The target is a pentatricopeptide repeat-containing protein from Cardamine amara subsp. amara: MRESGLEPDSATFVSVLSAFAQTGAISLGSWVHQYIVCEGIDLNVKLGTALINLYSRCGDVGKAREVFDKMKETNVAAWTAMISAYGTHGYGKEASITF

The starting binder is an antibody Fv: VH: EVQLVESGGGLVQPGRSLRLSCTTSGFTFSDYFMSWFRQAPGKGLEWVGFIINIEDWTTAEYAAFVKGRFTISRDDSRSIAYLQMTSLKPEDTAVYYCSRYDRRYRIYGYWGQGTLVTVSS VL: DILMTQTPLSLSVTPGQPASISCKSSQSHPFLRLLTRYYWYLQKPGQSPQLLIYETSKRYSGVPERFSGSGSGTDFTLKIRRVEAEDVGVYYCMQLLVAQSTFGQGTKVEIK

Predicted complex (target, then binder):
């Protein structure tokens, strides 16, 4: 069994993704997203919401929706993030159908 | 014994298509991601792309130089990975290798012997 | 895009003498460096690549103790303590991020 004592925890990913969203660094955020998927890290509500916000702020509403659809659990924050992504980018019809 | 065998290479004209196969045995194929690599004659190694299978996810990623032209797929029931190449260019001339990705150790430890694709007029 | 730069590109060694190959990653983002892993491969003439070193310094199964890897940050080194005739071939450093790989240009090692 491989030891992984230097692996970031979920809270670290949330913080880093939030920073990338604020600076518009979609390519960096995409690498972190792929890491999360390949390592099998659970897409909990906080992590999923951070990814939705990243892709929304970087203009990739399609990827934001893919994240939302793959979350095992959602809450008001996740739904609000997805509604905001649709509204901000002119997808009002998609927002009203989804929610 | 872990085995990976590439096949389907050959001489093909520019603009044509070719499908490569990676036939595997000796391990549980569905537990592993599969990657394709290539090596042009006299040149270094390049990653071409991979395909993953995680429960509800089967998806592929590609190097920029082949994106839109190549498609990777897998048949877990037959333990085969495929590389579908379209719109082939002379620059795609290479030996193509498949390798399995061991997620536990994060390694490409087993490689096939390669299959040569020559794209020439 | 991330580059892996190897030096030297060619090395001619007397049997029994040491060899050293350097590799530098162009990855500039501290967090992505934390997620990136580094490897050394050997491709002997007419053969497929074979893994020598994973995670910077760990020898893969069956790799002789004369091979060692080291490095930190973006600078990585493969050393062969005493080169043997069977060690000829092209050596590649490789970085891996999320199963995606970038190889160096290769270092051809020959016996003089």
């Amino acid at each position: 069994m491989r030891e992984s004592g230097l692996e970031p925890d979920s809270a670290t990913f949330v913080s880093v993704l939030s920073a990338f969203a604020q600076t518009g660094a979609i390519s960096l955020g995409s690498w972190v997203h792929q890491y999360i998927v390949c390592e099998g890290i659970d897409l909990n509500v906080k992590l999923g919401t951070a990814l939705i916000n990243l892709y929304s702020r970087c203009g990739d509403v399609g990827k934001a929706r893919e994240v939302f659809d793959k979350m095992k659990e959602t809450n008001v924050a996740a739904w609000t993030a997805m509604i905001s992504a649709y509204g901000t980018h002119g997808y009002g019809k998609e927002a009203s159908i989804t929610f | 014994e872990v085995q990976l065998v590439e096949s389907g290479g050959g001489l093909v004209q520019p603009g044509r298509s070719l499908r490569l196969s990676c036939t595997t045995s000796g391990f549980t194929f569905s537990d592993y991601f599969m990657s394709w690599f290539r090596q042009a004659p006299g040149k270094g190694l390049e990653w071409v792309g991979f395909i993953i299978n995680i429960e509800d996810w089967t998806t592929a990623e590609y190097a920029a130089f082949v994106k839109g032209r190549f498609t990777i797929s897998r048949d877990d029931s037959r333990s085969i990975a495929y590389l579908q190449m379209t719109s082939l260019k002379p620059e795609d001339t290479a030996v193509y290798y498949c390798s399995r990705y061991d997620r536990r150790y994060r390694i490409y430890g087993y490689w096939g012997q390669g299959t040569l694709v020559t794209v020439s007029s | 895009d991330i580059l892996m730069t190897q030096t030297p590109l060619s090395l001619s060694v007397t049997p029994g003498q040491p060899a050293s190959i350097s590799c530098k990653s162009s990855q500039s983002h501290p967090f992505l460096r934390l997620l990136t892993r580094y490897y050394w491969y050997l491709q002997k003439p007419g053969q497929s690549p074979q893994l020598l070193i994973y995670e910077t310094s760990k020898r893969y199964s069956g790799v002789p103790e004369r091979f060692s890897g080291s490095g930190s940050g973006t600078d990585f080194t493969l050393k062969i303590r005493r080169v043997e005739a069977e060690d000829v071939g092209v050596y590649y450093c490789m970085q891996l991020l999320v199963a995606q790989s970038t190889f160096g240009q290769g270092t051809k090692v020959e016996i003089k």

The site is mostly helical, with a hydrophobic stretch from L28 to C38, a patch around P8 and F13, and the acids E7 and E39. Target residues have no prefix, while H: and L: mark the antibody's heavy and light chains, each numbered sequentially. All structures and effects here are computed predictions, judged at the interface, with nothing measured.

We begin with H:R106->N + L:L32->V + L:E55->Q. The arginine pairs with E7 and E39, the leucine rests on L28 and W31, and the glutamate has no steady partner. Predicted affinity falls. No reliable pose emerges, so lost charge pairing is only one possible cause.

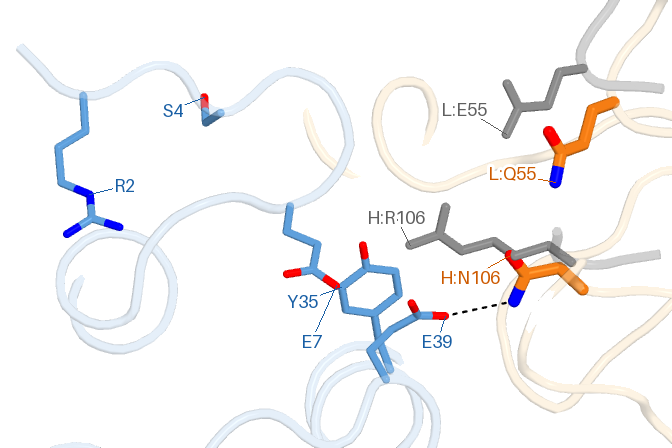
H:R106->N and L:E55->Q near E7 and E39, with old side chains gray, new ones orange and target residues blue. The close-ups each come from a single predicted structure, whose polar contacts are dashed; a bond that most other predictions lack is treated as absent in the text.

H:F33->H + L:L32->G + L:L35->Y changes residues lying against C38, L28/W31 and P8/Y35, respectively. Computed binding drops sharply. The complex cannot be placed with confidence, perhaps because several hydrophobic contacts are disturbed together.

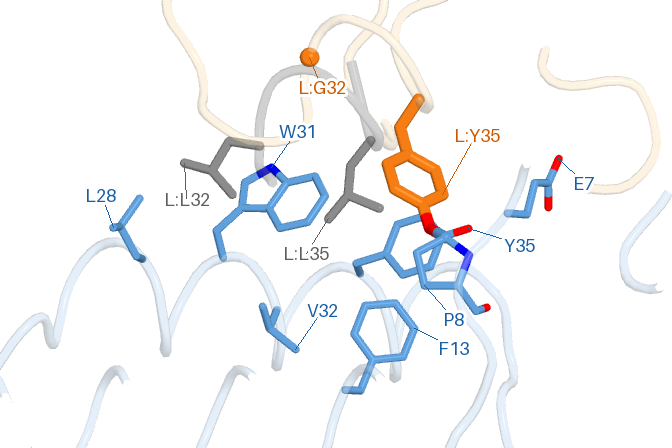
L:L35->Y and L:L32->G beside P8, L28, W31 and Y35.

H:F33->L + H:R106->K + L:R37->H alters the C38 contact, the E7/E39 salt bridges and a light-chain bridge to E7. Predicted affinity is about level, and the start remains the incumbent. In a shifted pose, leucine grazes C38, lysine keeps E39 and histidine finds no lasting partner. The E7 bridges therefore seem dispensable in this arrangement.

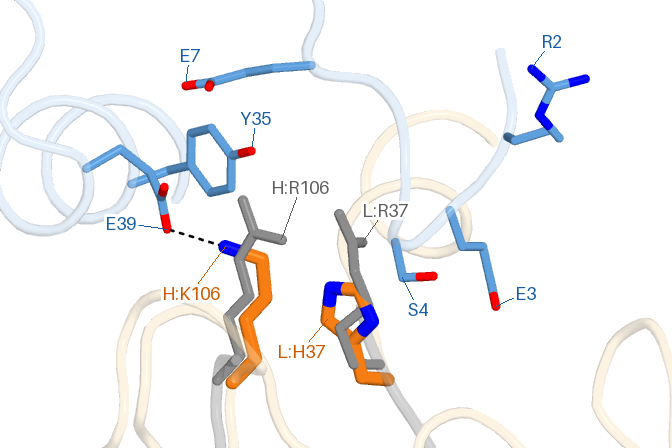
H:R106->K and L:R37->H near E7 and E39.

In H:I54->P + H:R104->H + L:R37->V, the outgoing residues cover V37/C38, brush R2 and pair with E7. The mutant is far inferior by the score and has no trustworthy pose. Proline might distort CDR-H2, and valine cannot supply a salt bridge.

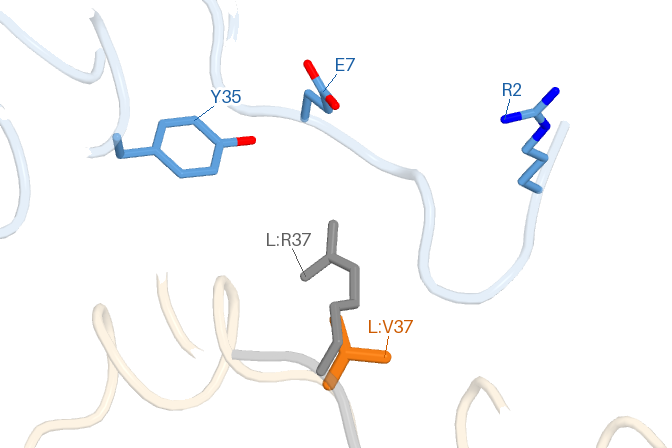
L:R37->V with R2, E7 and Y35.

H:W57->L + L:H29->N + L:L35->I replaces the neighbours of K70, L28 and P8/Y35. Together they are predicted to weaken binding. The geometry is uncertain, though giving up the rings may cost packing surface.

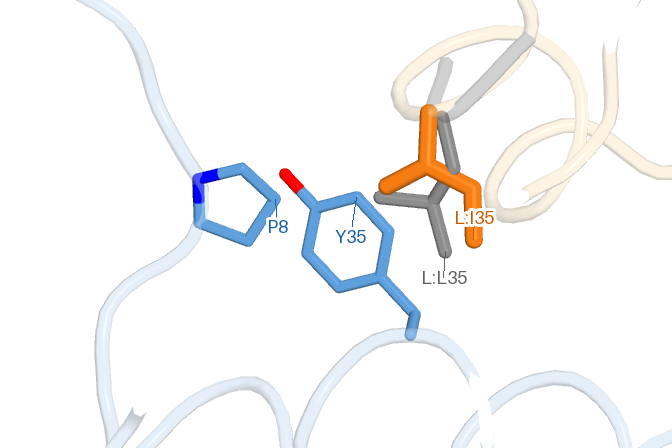
L:L35->I beside P8 and Y35.

H:I52->F + L:R37->Q + L:V98->I involves a glancing contact with V37, the E7 bridge, and a valine set among W31, Q34, Y35 and C38. Computed binding goes down. Without a dependable pose, lost charge and crowding at CDR-L3 remain guesses.

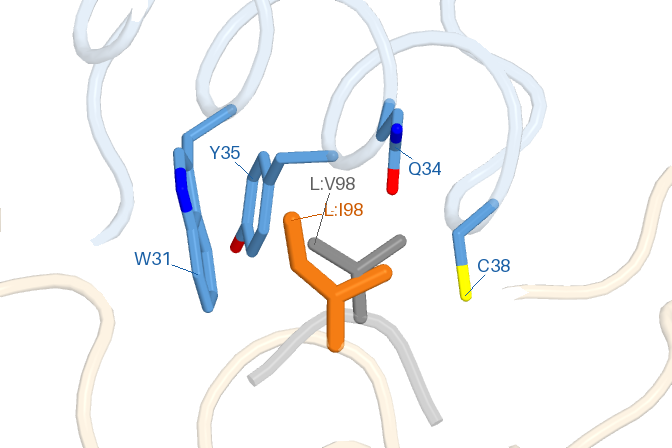
L:V98->I among W31, Q34, Y35 and C38.

H:I52->Y + H:T58->A + L:L35->I changes the isoleucine grazing V37, a threonine with no steady contact, and the leucine on P8/Y35. Predicted affinity rises, making this the incumbent. H:Y52 now packs against V37 and L:I35 keeps the leucine's partners, although L:F31 leaves T12. The tyrosine's longer reach is a plausible explanation, but it is not tested alone.

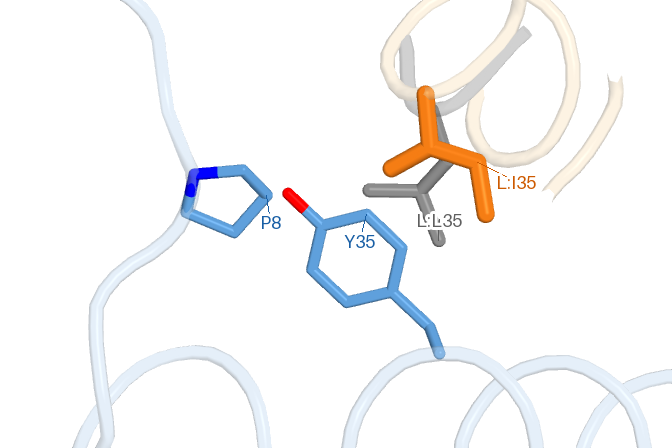
L:L35->I next to P8 and Y35.

On that background comes H:F33->T + H:R103->L + L:I35->F. The phenylalanine touches C38, the arginine hydrogen-bonds with R2 and the C38 backbone, and the isoleucine meets P8/Y35. Computed binding falls steeply. H:T33 disengages, H:L103 lies on C38/E39 and L:F35 adds W31, while L:F31 loses F13 and L:R37 loses E7. The new packing apparently cannot repay the lost hydrogen bonds and rearranged CDR-L1 contacts.

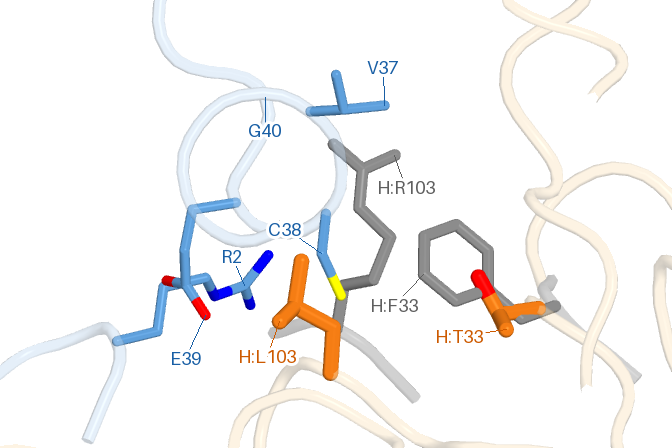
H:R103->L and H:F33->T around R2, C38 and E39.

H:Y105->N changes a CDR-H3 residue with no regular target partner. Predicted affinity hardly moves, so the incumbent stays. Asparagine is equally unengaged, which probably explains the indifference.

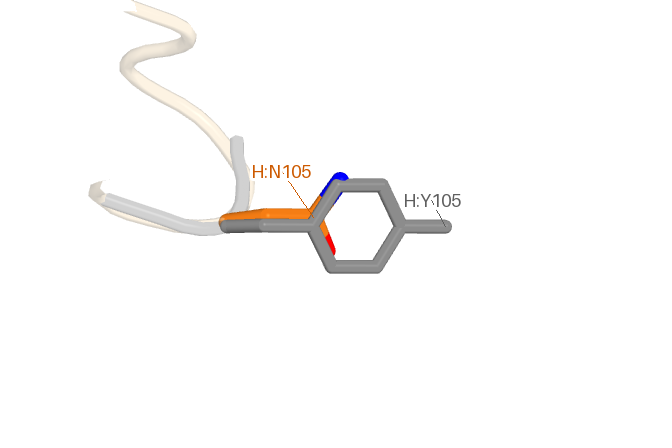
H:Y105->N, with no target residue near enough to draw.

H:Y52->R + L:I35->T + L:R37->N replaces the partners of V37, P8/Y35 and E7. This is predicted to weaken binding greatly. No convincing pose results, but polar side chains are probably poor company for V37 and P8.

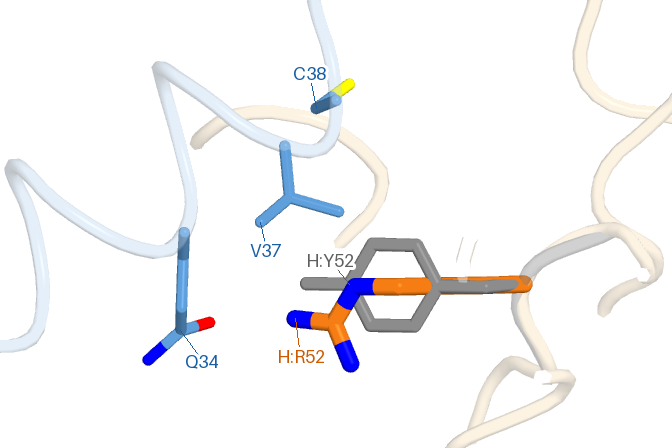
H:Y52->R laid onto the earlier design's pose, near Q34, V37 and C38.

L:L32->I + L:L97->A + L:V98->F changes residues that all lean on W31. Predicted affinity plunges, and the binding mode is unresolved. Alanine may leave the indole poorly covered, while phenylalanine may crowd the helix.

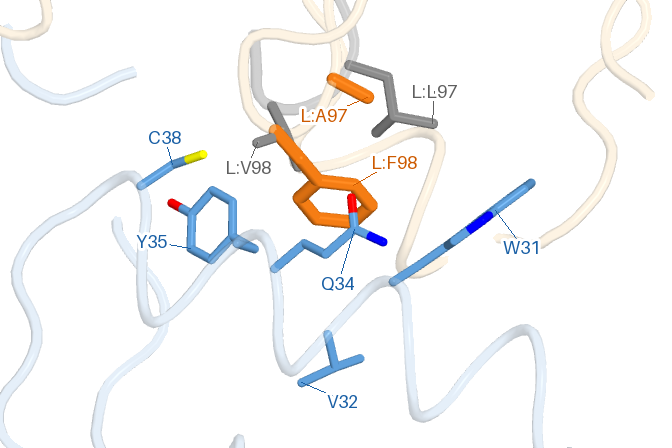
L:V98->F and L:L97->A near W31, Q34 and Y35.

L:V98->G alone removes the side chain touching W31, Q34, Y35 and C38. Computed binding goes up, and the substitution is kept. Glycine only skims the helix, but H:F50 reaches Q34, H:R103 hydrogen-bonds to the V37 backbone and L:F31 regains T12. Some CDR-L1 packing on L28, W31 and P8 is lost. Removing bulk probably lets the helix settle toward the heavy chain, which fits the poor showing of mutants with larger residues here.

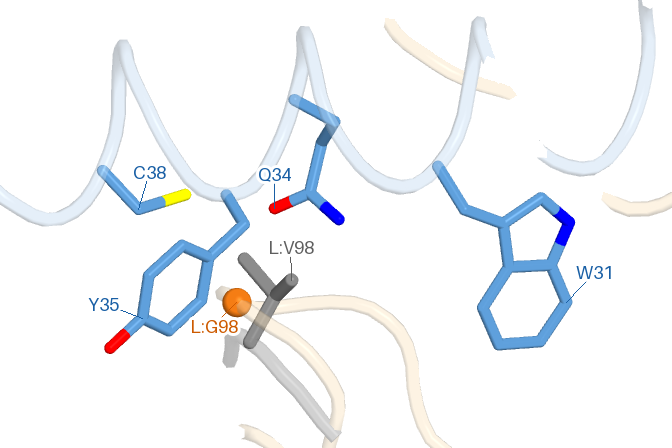
L:V98->G facing W31, Q34, Y35 and C38.

L:L34->F enlarges a leucine that now just brushes P8. The mutant is roughly equal by the score and is not kept. The ring does pack on P8, but that contact seems to add little.

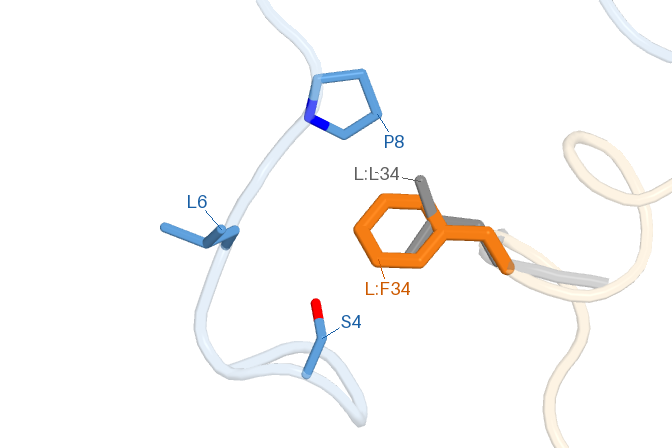
L:L34->F near S4, L6 and P8.

In H:Y108->F + L:R33->Q + L:Q100->E, only the outgoing glutamine has a steady partner, Q34. The set is predicted to strengthen binding and becomes the incumbent. L:E100 packs against W31 and hydrogen-bonds to it, H:E61 bonds to Q34, and L:L32 recovers W31. Meanwhile H:F50 moves from Q34 to C38, and L:L97 releases Q34 and Y35. A carboxylate suits the indole NH, though the other substitutions may contribute indirectly.

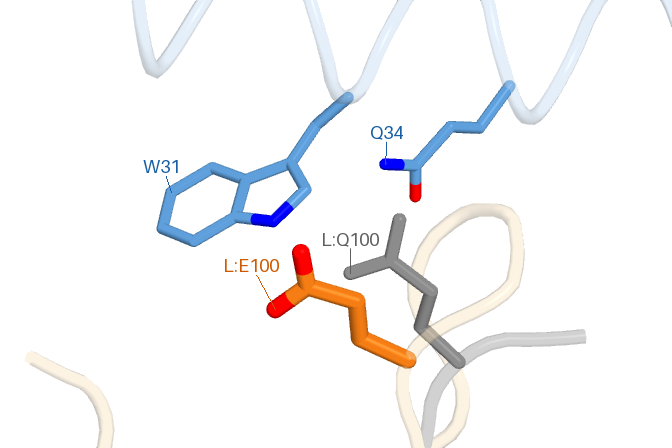
L:Q100->E beside W31 and Q34.

L:H29->K + L:R37->G + L:L97->F changes a histidine now on F20, the arginine holding E7 and Y35, and a leucine on W31. Computed binding goes down heavily. Lysine lies on L28, phenylalanine stays on W31 and glycine holds nothing, while L:F31 loses V32 and L:L32 loses W31. A looser CDR-L1 may outweigh a new contact between H:Y101 and C38.

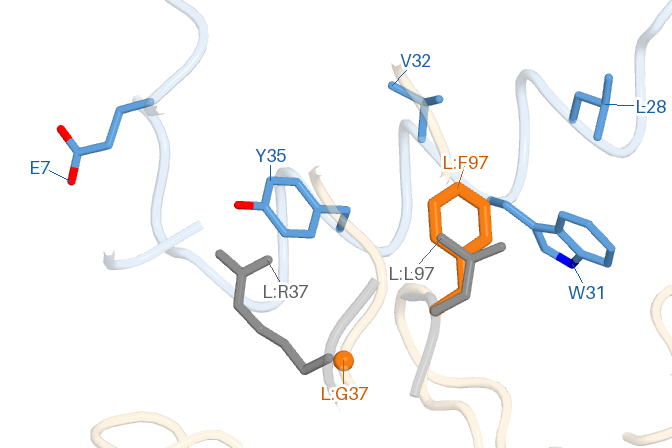
L:L97->F and L:R37->G with E7, W31 and Y35.

H:D56->W + L:R37->K + L:A99->Y replaces an aspartate grazing K70, the same arginine, and an alanine whose backbone bonds to Q34. Predicted affinity falls a long way. The new tryptophan takes V37 and tyrosine bonds to Q34, but lysine scarcely reaches E7 or Y35. H:W57 loses H33 and V37, and H:F33 loses C38. Displaced aromatics and lysine's shorter reach could both matter.

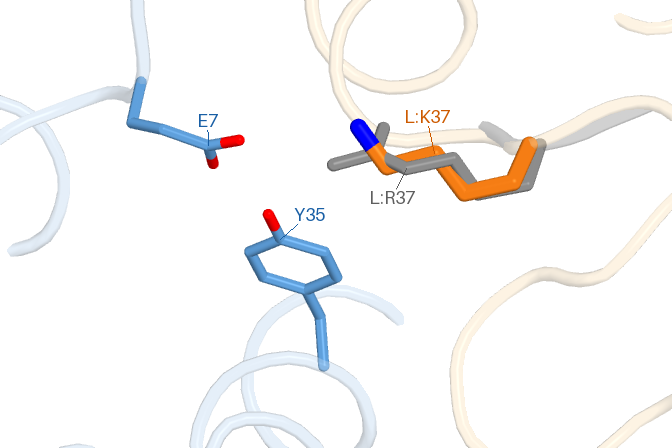
L:R37->K near E7 and Y35.

L:I35->L restores the original residue where isoleucine touches P8, V32 and Y35. Computed binding is essentially unchanged, so isoleucine stays. Leucine keeps P8 and Y35, and L:E100 picks up Q34. The isomers look interchangeable, suggesting that the earlier gain involving this position owed more to the heavy-chain substitutions.

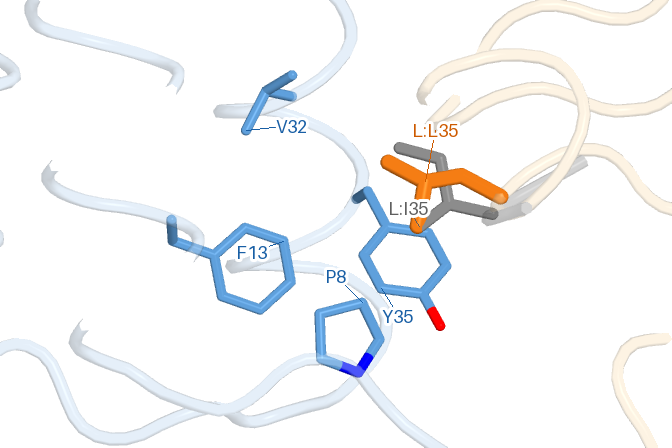
L:I35->L among P8, F13, V32 and Y35.

The best design carries H:I52->Y + H:T58->A + H:Y108->F + L:R33->Q + L:L35->I + L:V98->G + L:Q100->E. It is far superior to the start by the score, with a confidently predicted interface.

Its sequence is: VH: EVQLVESGGGLVQPGRSLRLSCTTSGFTFSDYFMSWFRQAPGKGLEWVGFIYNIEDWATAEYAAFVKGRFTISRDDSRSIAYLQMTSLKPEDTAVYYCSRYDRRYRIFGYWGQGTLVTVSS VL: DILMTQTPLSLSVTPGQPASISCKSSQSHPFLQLITRYYWYLQKPGQSPQLLIYETSKRYSGVPERFSGSGSGTDFTLKIRRVEAEDVGVYYCMQLLGAESTFGQGTKVEIK

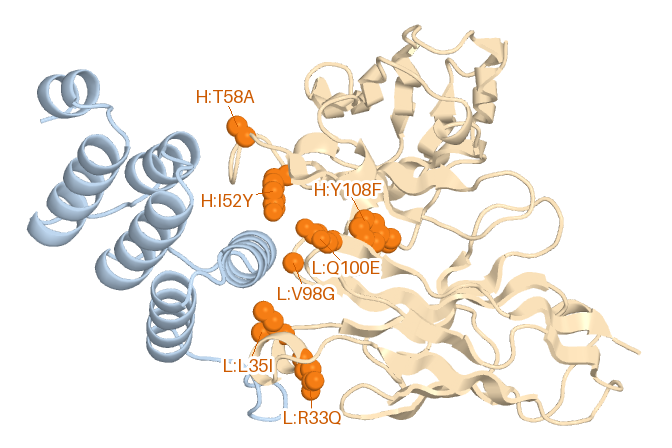
The final complex, with the target pale blue, the binder pale orange and side chains that differ from the start as orange spheres.

The predictions favor hydrophobic CDR-L1 contacts against this target: L:F31 on P8, T12, F13, V16 and V32, L:L32 on L28 and W31, and isoleucine or leucine at L:35. In CDR-L3 they favor L:L97 and a hydrogen-bond acceptor at L:100 beside W31, with glycine at L:98, the only gain traced to a single substitution. The heavy-chain aromatics H:F33, H:F50, H:Y52 and H:W57 cover V37 and C38, while H:R106 and L:R37 meet the acidic E7/E39 patch.

They argue against bulk at L:98, aromatic or polar residues at L:35, and replacing L:R37, which is tolerated only in a shifted pose. Those warnings come from combined substitutions, so each is less certain than the preference for leaving room beside the target's helix.